# Side-chain requirements for an antibody Fv against a DUF7683 domain-containing protein

The site considered on this DUF7683 domain-containing protein posed a problem of mixed chemistry. Its strands and loops presented aromatic and aliphatic side chains among charges of both signs and exposed backbone groups, so a binder had to cover nonpolar surface without leaving polar atoms unpartnered. All structures and binding outcomes described here were predicted by computation, and none was measured experimentally.

Target sequence: MKIIRVLEVWEKGMEGGFVGTLPLSNELPLDFLYSLFAAEQDKPDPEMKLSYLLDEARLEALQPFVEQAVDFSQFDYILSAHGVPDYE

Starting Fv: VH: QVQLQESGPGLVKPSQTLSLTCSFSGFSLDTRDVAVGWIRQPSGKGLEWLAHINVAAGAWYNPSLKSRLTISKDTSKNQVSLKITSVTAADTAVYFCAREDMEIRSFDSWGQGTLVTVSS VL: DIQMTQSTSSLSASVGDRVTITCRASQSIENYLNWYQQKPGKAVKLLIYWASYLESGVPSRFSGSGSGTDYTLTISSLQQEDFATYFCQQGFTSRATFGQGTKLEIK

This is the structural model for those sequences.
Amino acid sequence: MKIIRVLEVWEKGMEGGFVGTLPLSNELPLDFLYSLFAAEQDKPDPEMKLSYLLDEARLEALQPFVEQAVDFSQFDYILSAHGVPDYE
Amino acid sequence: QVQLQESGPGLVKPSQTLSLTCSFSGFSLDTRDVAVGWIRQPSGKGLEWLAHINVAAGAWYNPSLKSRLTISKDTSKNQVSLKITSVTAADTAVYFCAREDMEIRSFDSWGQGTLVTVSS
Amino acid sequence: DIQMTQSTSSLSASVGDRVTITCRASQSIENYLNWYQQKPGKAVKLLIYWASYLESGVPSRFSGSGSGTDYTLTISSLQQEDFATYFCQQGFTSRATFGQGTKLEIK
């Protein structure tokens, strides 16, 4: 099972629509990512498989791993992980 | 074997709060690989996802109903609850709870559903 | 949200027929597409996940295919127990959406 990490991009607001995804670099270390969400680890998510709504600070911390410029003033961002079965 | 069972009030009056409980067995909501979600189906219509909750109490809601929905869990009882405030006739539906596989985001086990009618 | 469209709401077929049900996403969902079977009085059953993977215990006459925005469920030789309603669902975003369903009826 391969894990692919993306940022989901959503228009702001309660009725905001899905815009698209931005890929995260393979160079993003898992331990850095886990530490970034330490406050949410009451029940641990050591492989960071859950979805996380980003605040501005966490989005800025992830910007080096996203080629596209992020814009917290216009969009909401969700850190997401997709499991891809290894099938031929 | 994984089993889920919904329970609810059957009949609710308009403007009241609808409360539903999902009781499950064969798995625990204490691993990162699963969540429990709620899906509803009005008579003769399609399925509408409402919400899910995961091990970290992370709750995700259908944006079109977010202000009216609250999902919660009681891990020690293997239960998940959903409340819908200010109900109208549009909330009349069969309500299902289901286990979600968080890696591929499929609903791999479903309850039989419980009918809730909103009527004066 | 990503809209899931099943263009055929009802389909009539006979036992032994090959049946194809289609599902279209409003944006690419990169194979995060699941298929479900619903019969009256029964729990909803997952058939296919990730576009083409058969769920355990599902008969091999069911198959899934497609990519991007266009996906299909195929029943290669329809059986009496296959008359049901079939739904697609996208798992690409954190907030799931379902197609409106395709009812498969006896001709």
């Amino acid at each position: 099972m391969k894990i692919i990490r993306v940022l989901e991009v959503w228009e702001k607001g309660m009725e905001g629509g899905f815009v698209g995804t931005l890929p995260l670099s393979n160079e993003l270390p898992l331990d850095f990512l886990y530490s970034l969400f330490a406050a949410e680890q009451d029940k641990p998510d050591p492989e960071m498989k859950l979805s996380y709504l980003l605040d501005e600070a966490r989005l800025e911390a992830l910007q080096p791993f996203v080629e596209q410029a992020v814009d917290f003033s216009q969009f909401d961002y969700i850190l997401s992980a997709h499991g891809v079965p290894d099938y031929e | 074997q994984v089993q889920l069972q919904e329970s609810g009030p059957g009949l609710v009056k308009p403007s009241q709060t609808l409360s539903l409980t999902c009781s499950f067995s064969g798995f625990s909501l204490d691993t990162r690989d699963v969540a429990v979600g709620w899906i509803r189906q009005p008579s003769g219509k399609g399925l509408e996802w409402l919400a899910h909750i995961n091990v970290a109490a992370g709750a995700w809601y259908n944006p079109s109903l977010k202000s009216r929905l609250t999902i919660s869990k009681d891990t020690s009882k293997n239960q998940v609850s959903l409340k819908i405030t200010s109900v109208t006739a549009a909330d009349t539906a069969v309500y299902f709870c289901a286990r979600e596989d968080m890696e591929i985001r499929s609903f791999d086990s479903w309850g039989q559903g419980t009918l809730v009618t909103v009527s004066s | 949200d990503i809209q899931m469209t099943q263009s055929t709401s009802s389909l009539s077929a006979s036992v032994g027929d090959r049946v194809t049900i289609t599902c279209r996403a409003s944006q690419s969902i990169e194979n995060y597409l699941n298929w479900y079977q619903q019969k009256p009085g029964k729990a909803v059953k997952l058939l296919i996940y990730w576009a083409s993977y058969l769920e355990s215990g599902v008969p091999s006459r069911f198959s899934g295919s497609g990519s991007g925005t266009d996906y299909t469920l195929t029943i290669s030789s329809l059986q009496q127990e296959d008359f049901a309603t079939y739904f697609c669902q996208q798992g690409f975003t954190s907030r799931a959406t379902f197609g409106q369903g395709t009812k498969l009826e006896i001709k």

Residues were numbered sequentially along each chain, not by an antibody scheme. Each candidate was compared with the parent sequence, the best design up to that point, and its mutations were carried forward only where stated.

## Heavy-chain CDR2 and the light-chain loops

The first candidate, with aspartate in place of heavy-chain Ala57, left predicted affinity essentially unchanged. Neither side chain made a lasting contact with the target. A hydrogen bond appeared between heavy-chain Arg32 and the backbone of target Pro44, without evident benefit.

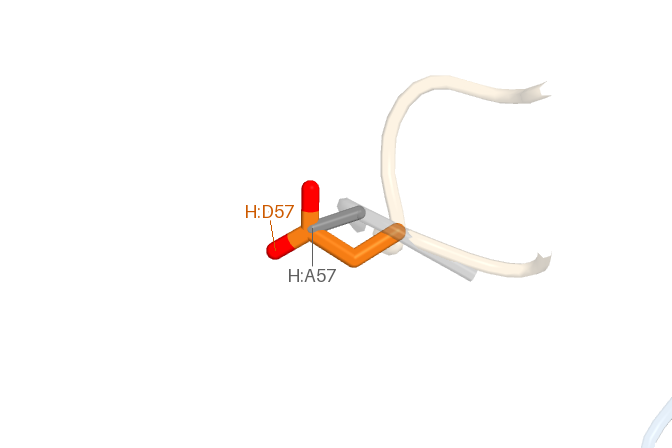
Aspartate (orange) in place of heavy-chain Ala57 (gray), with no target residue (blue in close-ups) near enough to be drawn. These views use one predicted model apiece and draw its polar contacts as dashes; the text follows the consensus of the predictions, so the two can differ.

Combining that aspartate with arginine in place of light-chain Tyr32 and isoleucine in place of light-chain Ser94 gave a candidate that outperformed the start in silico and became the parent sequence. The arginine lay against target His82, as tyrosine had. The isoleucine kept a backbone hydrogen bond to target Glu8 but exchanged serine's side-chain hydrogen bonds to Glu8 and Ser51 for packing, while heavy-chain Lys66 reached target Glu15. Added nonpolar burial may have helped, although this comparison isolated no single mutation.

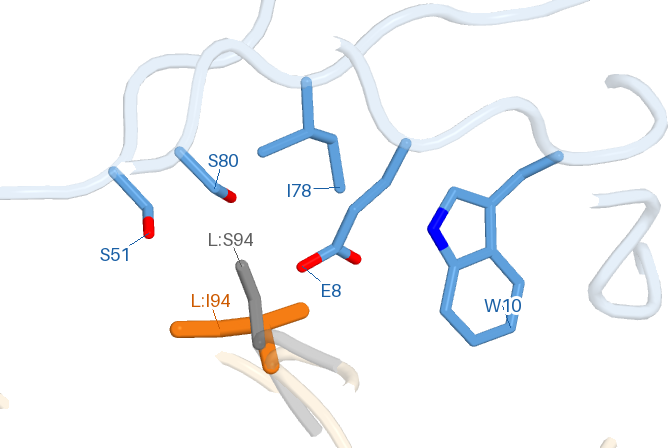
Isoleucine in place of light-chain Ser94, near target Glu8, Trp10 and Ser51.

With glutamine in place of light-chain Trp50, predicted affinity fell. The indole had covered target Met1, Gly83, Val84 and Pro85, whereas glutamine offered only a hydrogen bond to the Gly83 backbone. That bond apparently could not repay the loss of broad packing.

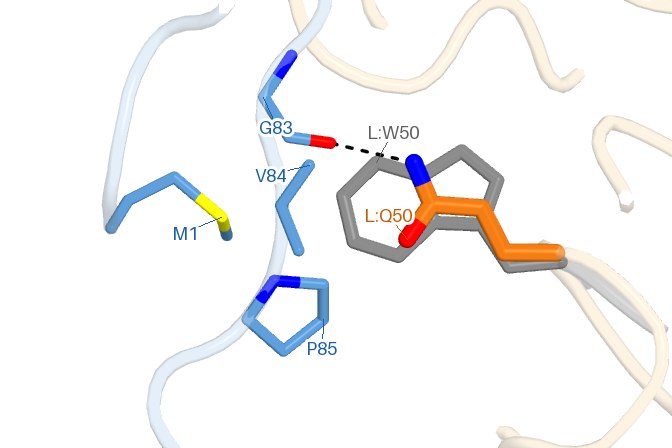
Glutamine in place of light-chain Trp50, beside target Met1, Gly83, Val84 and Pro85.

Tyrosine in place of light-chain Phe92 roughly matched the parent sequence in silico. The residue still met target Phe18, Thr21 and His82, and added a hydrogen bond to Thr21, perhaps worth little more than the hydroxyl's bonds to water. Elsewhere, heavy-chain Asp30 gained a salt bridge to target Lys43, while heavy-chain Arg32 lost packing against target Asp45 and Leu50.

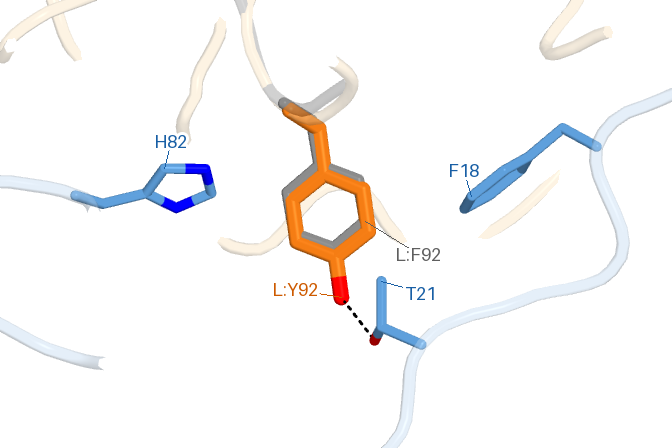
Tyrosine in place of light-chain Phe92, with target Phe18, Thr21 and His82.

A candidate carrying tyrosine in place of light-chain Thr93 underperformed in silico. The ring retained threonine's contacts with target Trp10 and Phe18, but light-chain Gln27 lost its packing against Phe18 and light-chain Ile94 left target Ser51. The extra bulk may have displaced these neighbours.

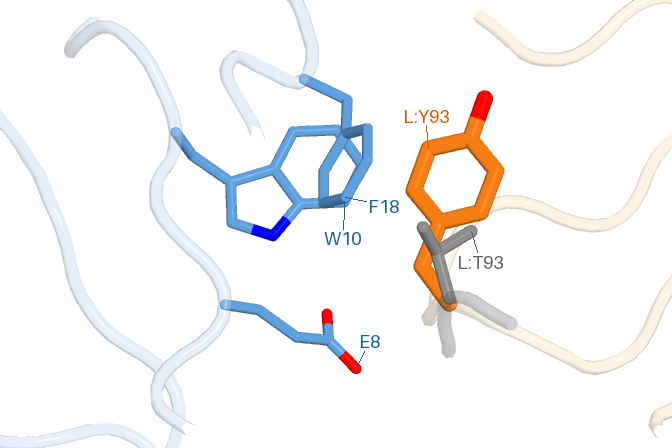
Tyrosine in place of light-chain Thr93, near target Glu8, Trp10 and Phe18.

Aspartate in place of the same threonine lowered predicted affinity sharply. The complex could not be modelled reliably, so the new contacts were unknown. A carboxylate would plausibly be costly to bury against target Trp10 and Phe18, especially with the acidic target Glu8 nearby.

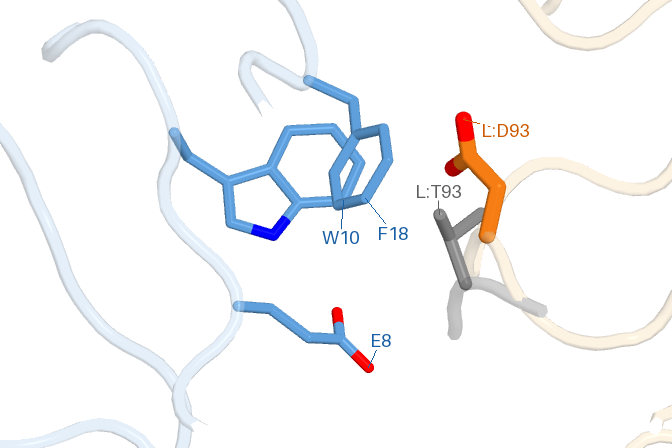
Aspartate in place of light-chain Thr93, near target Glu8, Trp10 and Phe18.

When tyrosine was put in place of light-chain Arg32, predicted affinity rose, and this reversion was carried forward. Tyrosine preserved the packing against target His82 and added a hydrogen bond to the backbone of target Gly83, although heavy-chain Lys66 left target Glu15. This candidate differed from the first only by light-chain Ile94, which pointed to the isoleucine as the source of the earlier gain.

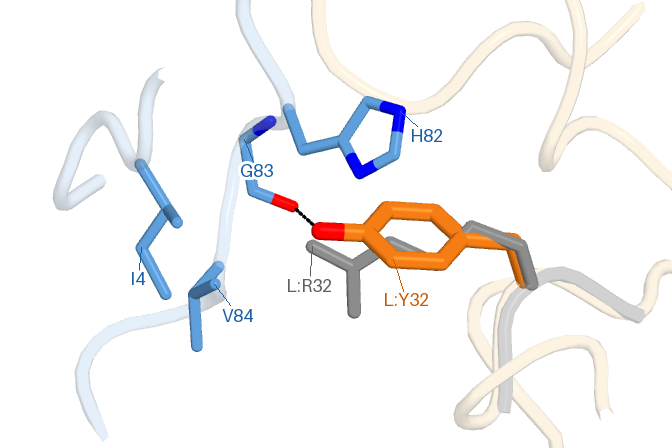
Tyrosine in place of light-chain Arg32, beside target His82, Gly83 and Val84.

## Heavy-chain CDR3 and light-chain CDR2

Arginine in place of heavy-chain Glu103, together with histidine in place of light-chain Trp50, underperformed severely in silico. No dependable binding arrangement emerged. In the parent sequence, the glutamate had formed a salt bridge with target Lys49, and the tryptophan had covered target Val84 and Pro85. Charge repulsion and a smaller ring could both have contributed.

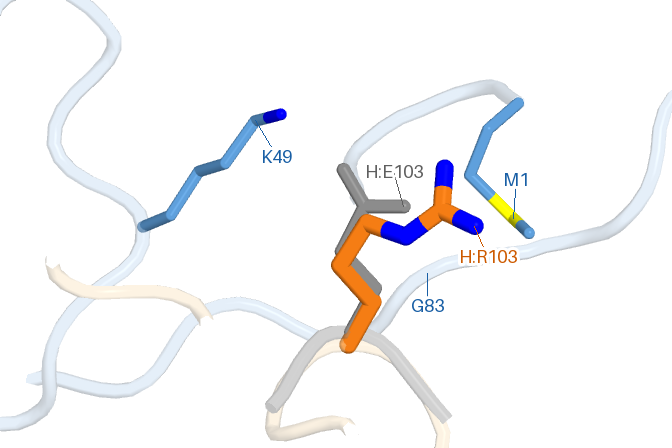
Arginine in place of heavy-chain Glu103, overlaid on the parent's pose beside target Met1, Lys49 and Gly83.

Leucine in place of heavy-chain Met102 and glutamine in place of light-chain Tyr53 together raised predicted affinity, and both entered the parent sequence. Methionine had only grazed target Ala81, and leucine was similarly marginal at target Leu50. Glutamine gave up tyrosine's packing against target Pro85 and Tyr87 and found no stable partner in this model. The contacts did not explain the gain.

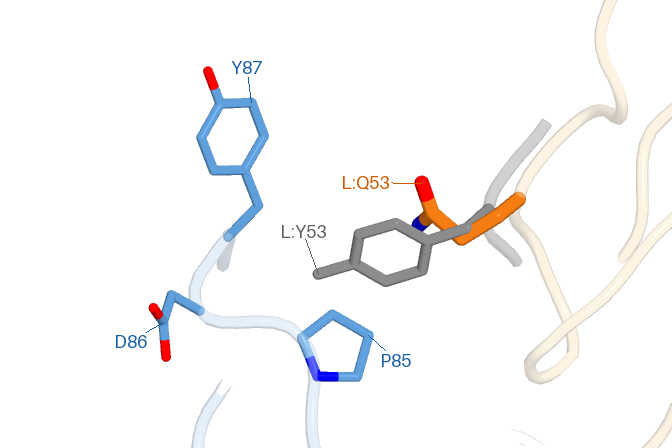
Glutamine in place of light-chain Tyr53, near target Pro85, Asp86 and Tyr87.

## The target loop around Lys49

The candidate with glycine in place of heavy-chain Arg32 outperformed the parent sequence in silico and replaced it. Arginine had lain along target Pro44, Asp45, Pro46 and Leu50 and bonded to the Pro44 backbone, whereas glycine merely brushed the loop. Across the interface, light-chain Asp1 reached target Trp10, and light-chain Arg95 bonded to the backbone of target Met14. Removing a bulky cation, which had sat near target Lys49 in the starting model, may have eased repulsion and let the Fv settle.

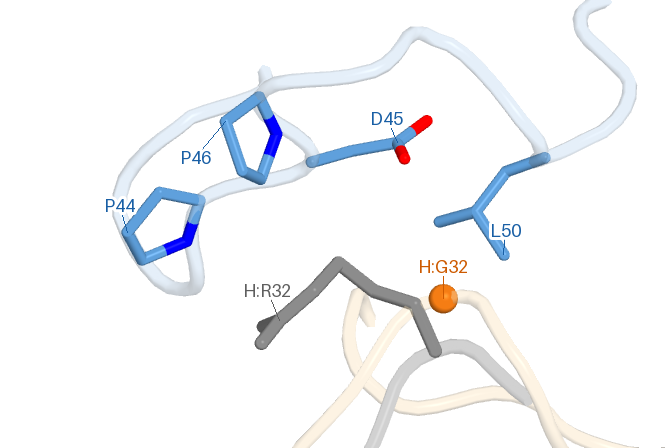
Glycine in place of heavy-chain Arg32, with target Pro44, Asp45, Pro46 and Leu50.

With aspartate in place of heavy-chain Glu103 and asparagine in place of heavy-chain Ile104, predicted affinity fell. Aspartate preserved the salt bridge to target Lys49 and the backbone hydrogen bond with target Gly83, but its packing shifted from Lys49 to target Met1. Asparagine lost isoleucine's contacts with target Met1 and Pro85, and light-chain Tyr32 no longer rested against Gly83. Reduced nonpolar contact was a plausible cause, though neither mutation was tested alone.

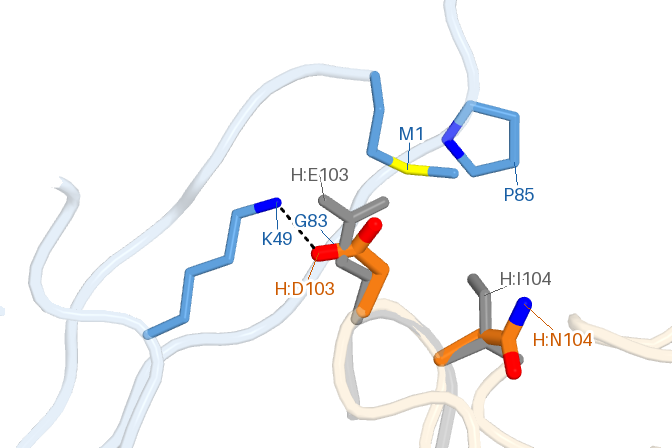
Aspartate and asparagine in place of heavy-chain Glu103 and Ile104, near target Met1, Lys49, Gly83 and Pro85.

## Heavy-chain CDR2 and its neighbours

Pairing serine in place of heavy-chain Trp60 with tryptophan in place of light-chain Arg95 caused a steep fall in predicted affinity. Serine left target Ser51, Tyr52, Leu53 and Ile78 without their aromatic cover. The new tryptophan touched target Trp10 and Met14 but lacked arginine's hydrogen bonds to the target backbone at Met14 and Gly16. A new salt bridge from heavy-chain Asp57 to target Lys43 evidently did not compensate.

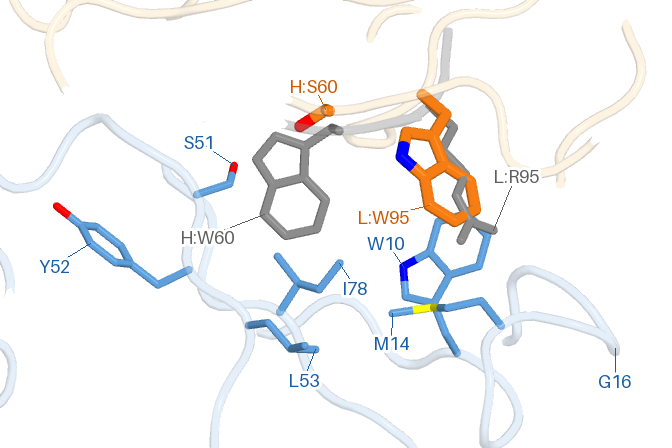
Serine in place of heavy-chain Trp60 and tryptophan in place of light-chain Arg95, with target Trp10, Met14, Tyr52 and Ile78.

Leucine in place of heavy-chain Trp60, as a single mutation, underperformed in silico. Although hydrophobic, leucine made no persistent target contact, suggesting that this patch required the reach and flat face of the indole. Light-chain Ile94 picked up target Ile78, while light-chain Arg95 lost its bond to target Met14.

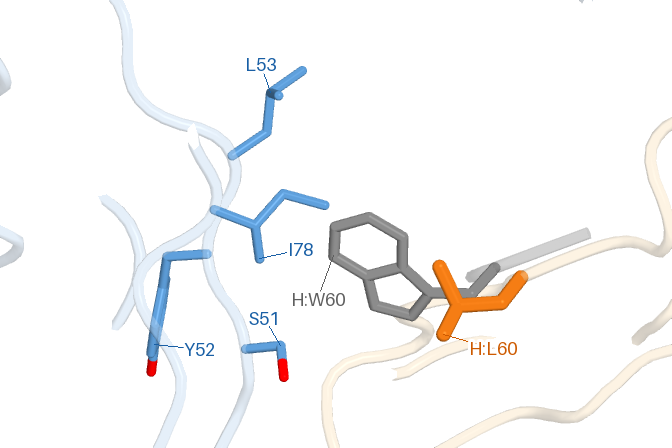
Leucine in place of heavy-chain Trp60, beside target Ser51, Tyr52, Leu53 and Ile78.

Introducing leucine in place of heavy-chain Ala56 made no appreciable difference to predicted affinity. Alanine had scarcely reached the target, whereas leucine met target Gln41, Pro44, Leu50 and Tyr52. Heavy-chain Gly32 gained a backbone hydrogen bond with Pro44, and heavy-chain Val55 moved there from target Lys43. Wider contact thus did not ensure stronger predicted binding.

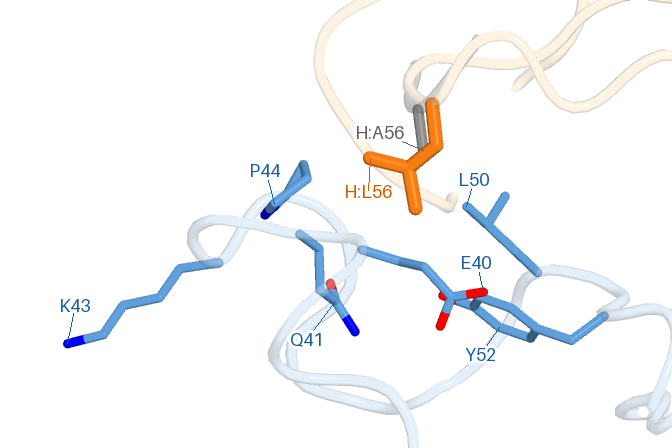
Leucine in place of heavy-chain Ala56, among target Gln41, Pro44, Leu50 and Tyr52.

Tryptophan in place of heavy-chain Asp33, combined with tyrosine in place of light-chain Thr93, performed on a par with the parent sequence in silico. The indole spread over target Met1, Ile3, Lys49 and Ala81 through Gly83, and bonded to the Lys49 backbone, while tyrosine added contact with target Glu8. However, Lys49 lost its salt bridges to heavy-chain Asp33 and Glu103. New packing may have balanced this loss and any cost of the previously unfavourable tyrosine.

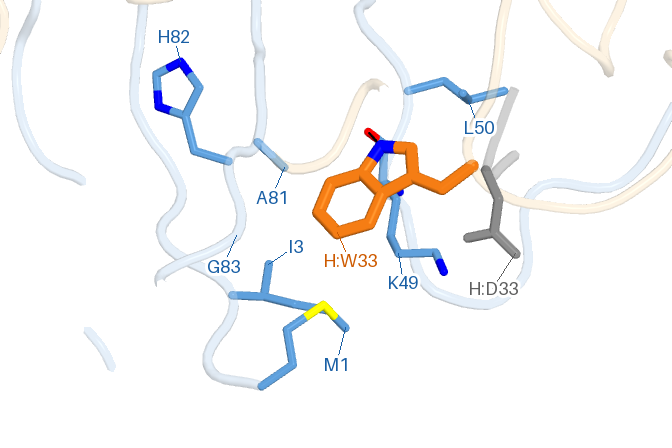
Tryptophan in place of heavy-chain Asp33, near target Met1, Ile3, Lys49 and His82.

## The target strand around His82

For tyrosine in place of heavy-chain Ile104 with alanine in place of light-chain Tyr32, predicted affinity fell. The new ring contacted target Gly83 and Pro85 rather than Met1 and Pro85. Alanine surrendered the contacts with target His82 and Gly83, and light-chain Phe92 also lost its packing against His82. An aromatic ring supplied by the heavy chain apparently did not replace the one removed.

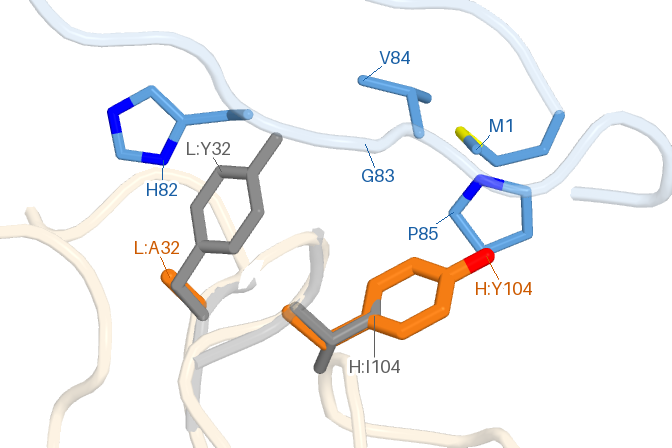
Tyrosine in place of heavy-chain Ile104 and alanine in place of light-chain Tyr32, with target His82, Gly83 and Pro85.

A candidate with aspartate in place of heavy-chain Arg105, glutamine in place of light-chain Tyr32 and leucine in place of light-chain Trp50 underperformed by a wide margin in silico. Arginine's salt bridge to target Glu8 and hydrogen bonds to target Ser51 and Ser80 gave way to a hydrogen bond with target His82. Glutamine lost target Gly83, leucine lost target Val84, and heavy-chain Asp33 no longer paired with target Lys49. Charge reversal near Glu8 probably contributed, but could not be separated from the loss of the rings.

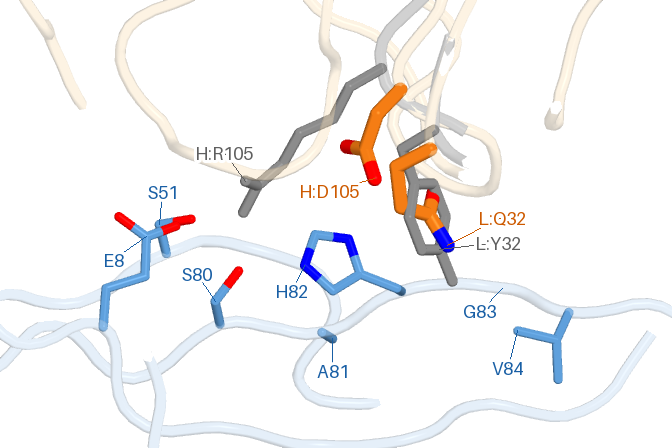
Glutamine in place of light-chain Tyr32 and aspartate in place of heavy-chain Arg105, near target Glu8, Ser51, Ser80 and His82.

## The interface as a whole

The best design was the tenth candidate, which far outperformed the start in silico. It differed by heavy-chain Gly32, Asp57 and Leu102 and light-chain Gln53 and Ile94. In its model, that glutamine did touch and hydrogen-bond to target Tyr87.

Final Fv: VH: QVQLQESGPGLVKPSQTLSLTCSFSGFSLDTGDVAVGWIRQPSGKGLEWLAHINVADGAWYNPSLKSRLTISKDTSKNQVSLKITSVTAADTAVYFCAREDLEIRSFDSWGQGTLVTVSS VL: DIQMTQSTSSLSASVGDRVTITCRASQSIENYLNWYQQKPGKAVKLLIYWASQLESGVPSRFSGSGSGTDYTLTISSLQQEDFATYFCQQGFTIRATFGQGTKLEIK

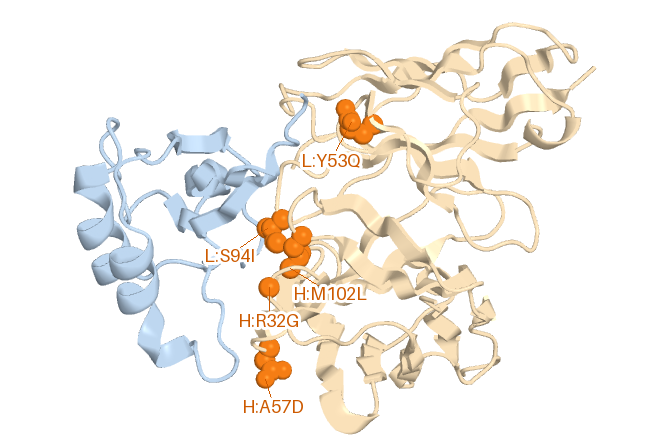
The final complex, with the target pale blue, the binder pale orange and side chains that differ from the start as orange spheres.

The predictions favoured large aromatic side chains at heavy-chain Trp60, over target Tyr52, Leu53 and Ile78, and at light-chain Trp50, over target Val84 and Pro85. Beside target His82, they preferred tyrosine at light-chain position 32 and accepted phenylalanine or tyrosine at light-chain position 92. They also favoured compact threonine at light-chain position 93 and nonpolar isoleucine at light-chain position 94.

Complementary charges accompanied this packing, although their support came only from combined mutations. Heavy-chain Asp33 and Glu103 faced target Lys49, heavy-chain Arg105 faced target Glu8, and light-chain Arg95 donated hydrogen bonds to the target backbone. The predictions argued against shrinking the aromatic residues at heavy-chain position 60 and light-chain positions 32 and 50, placing cations near target Lys49, or bringing carboxylates near target Glu8 and Trp10. At heavy-chain position 32, they favoured glycine over an arginine that touched more of the target.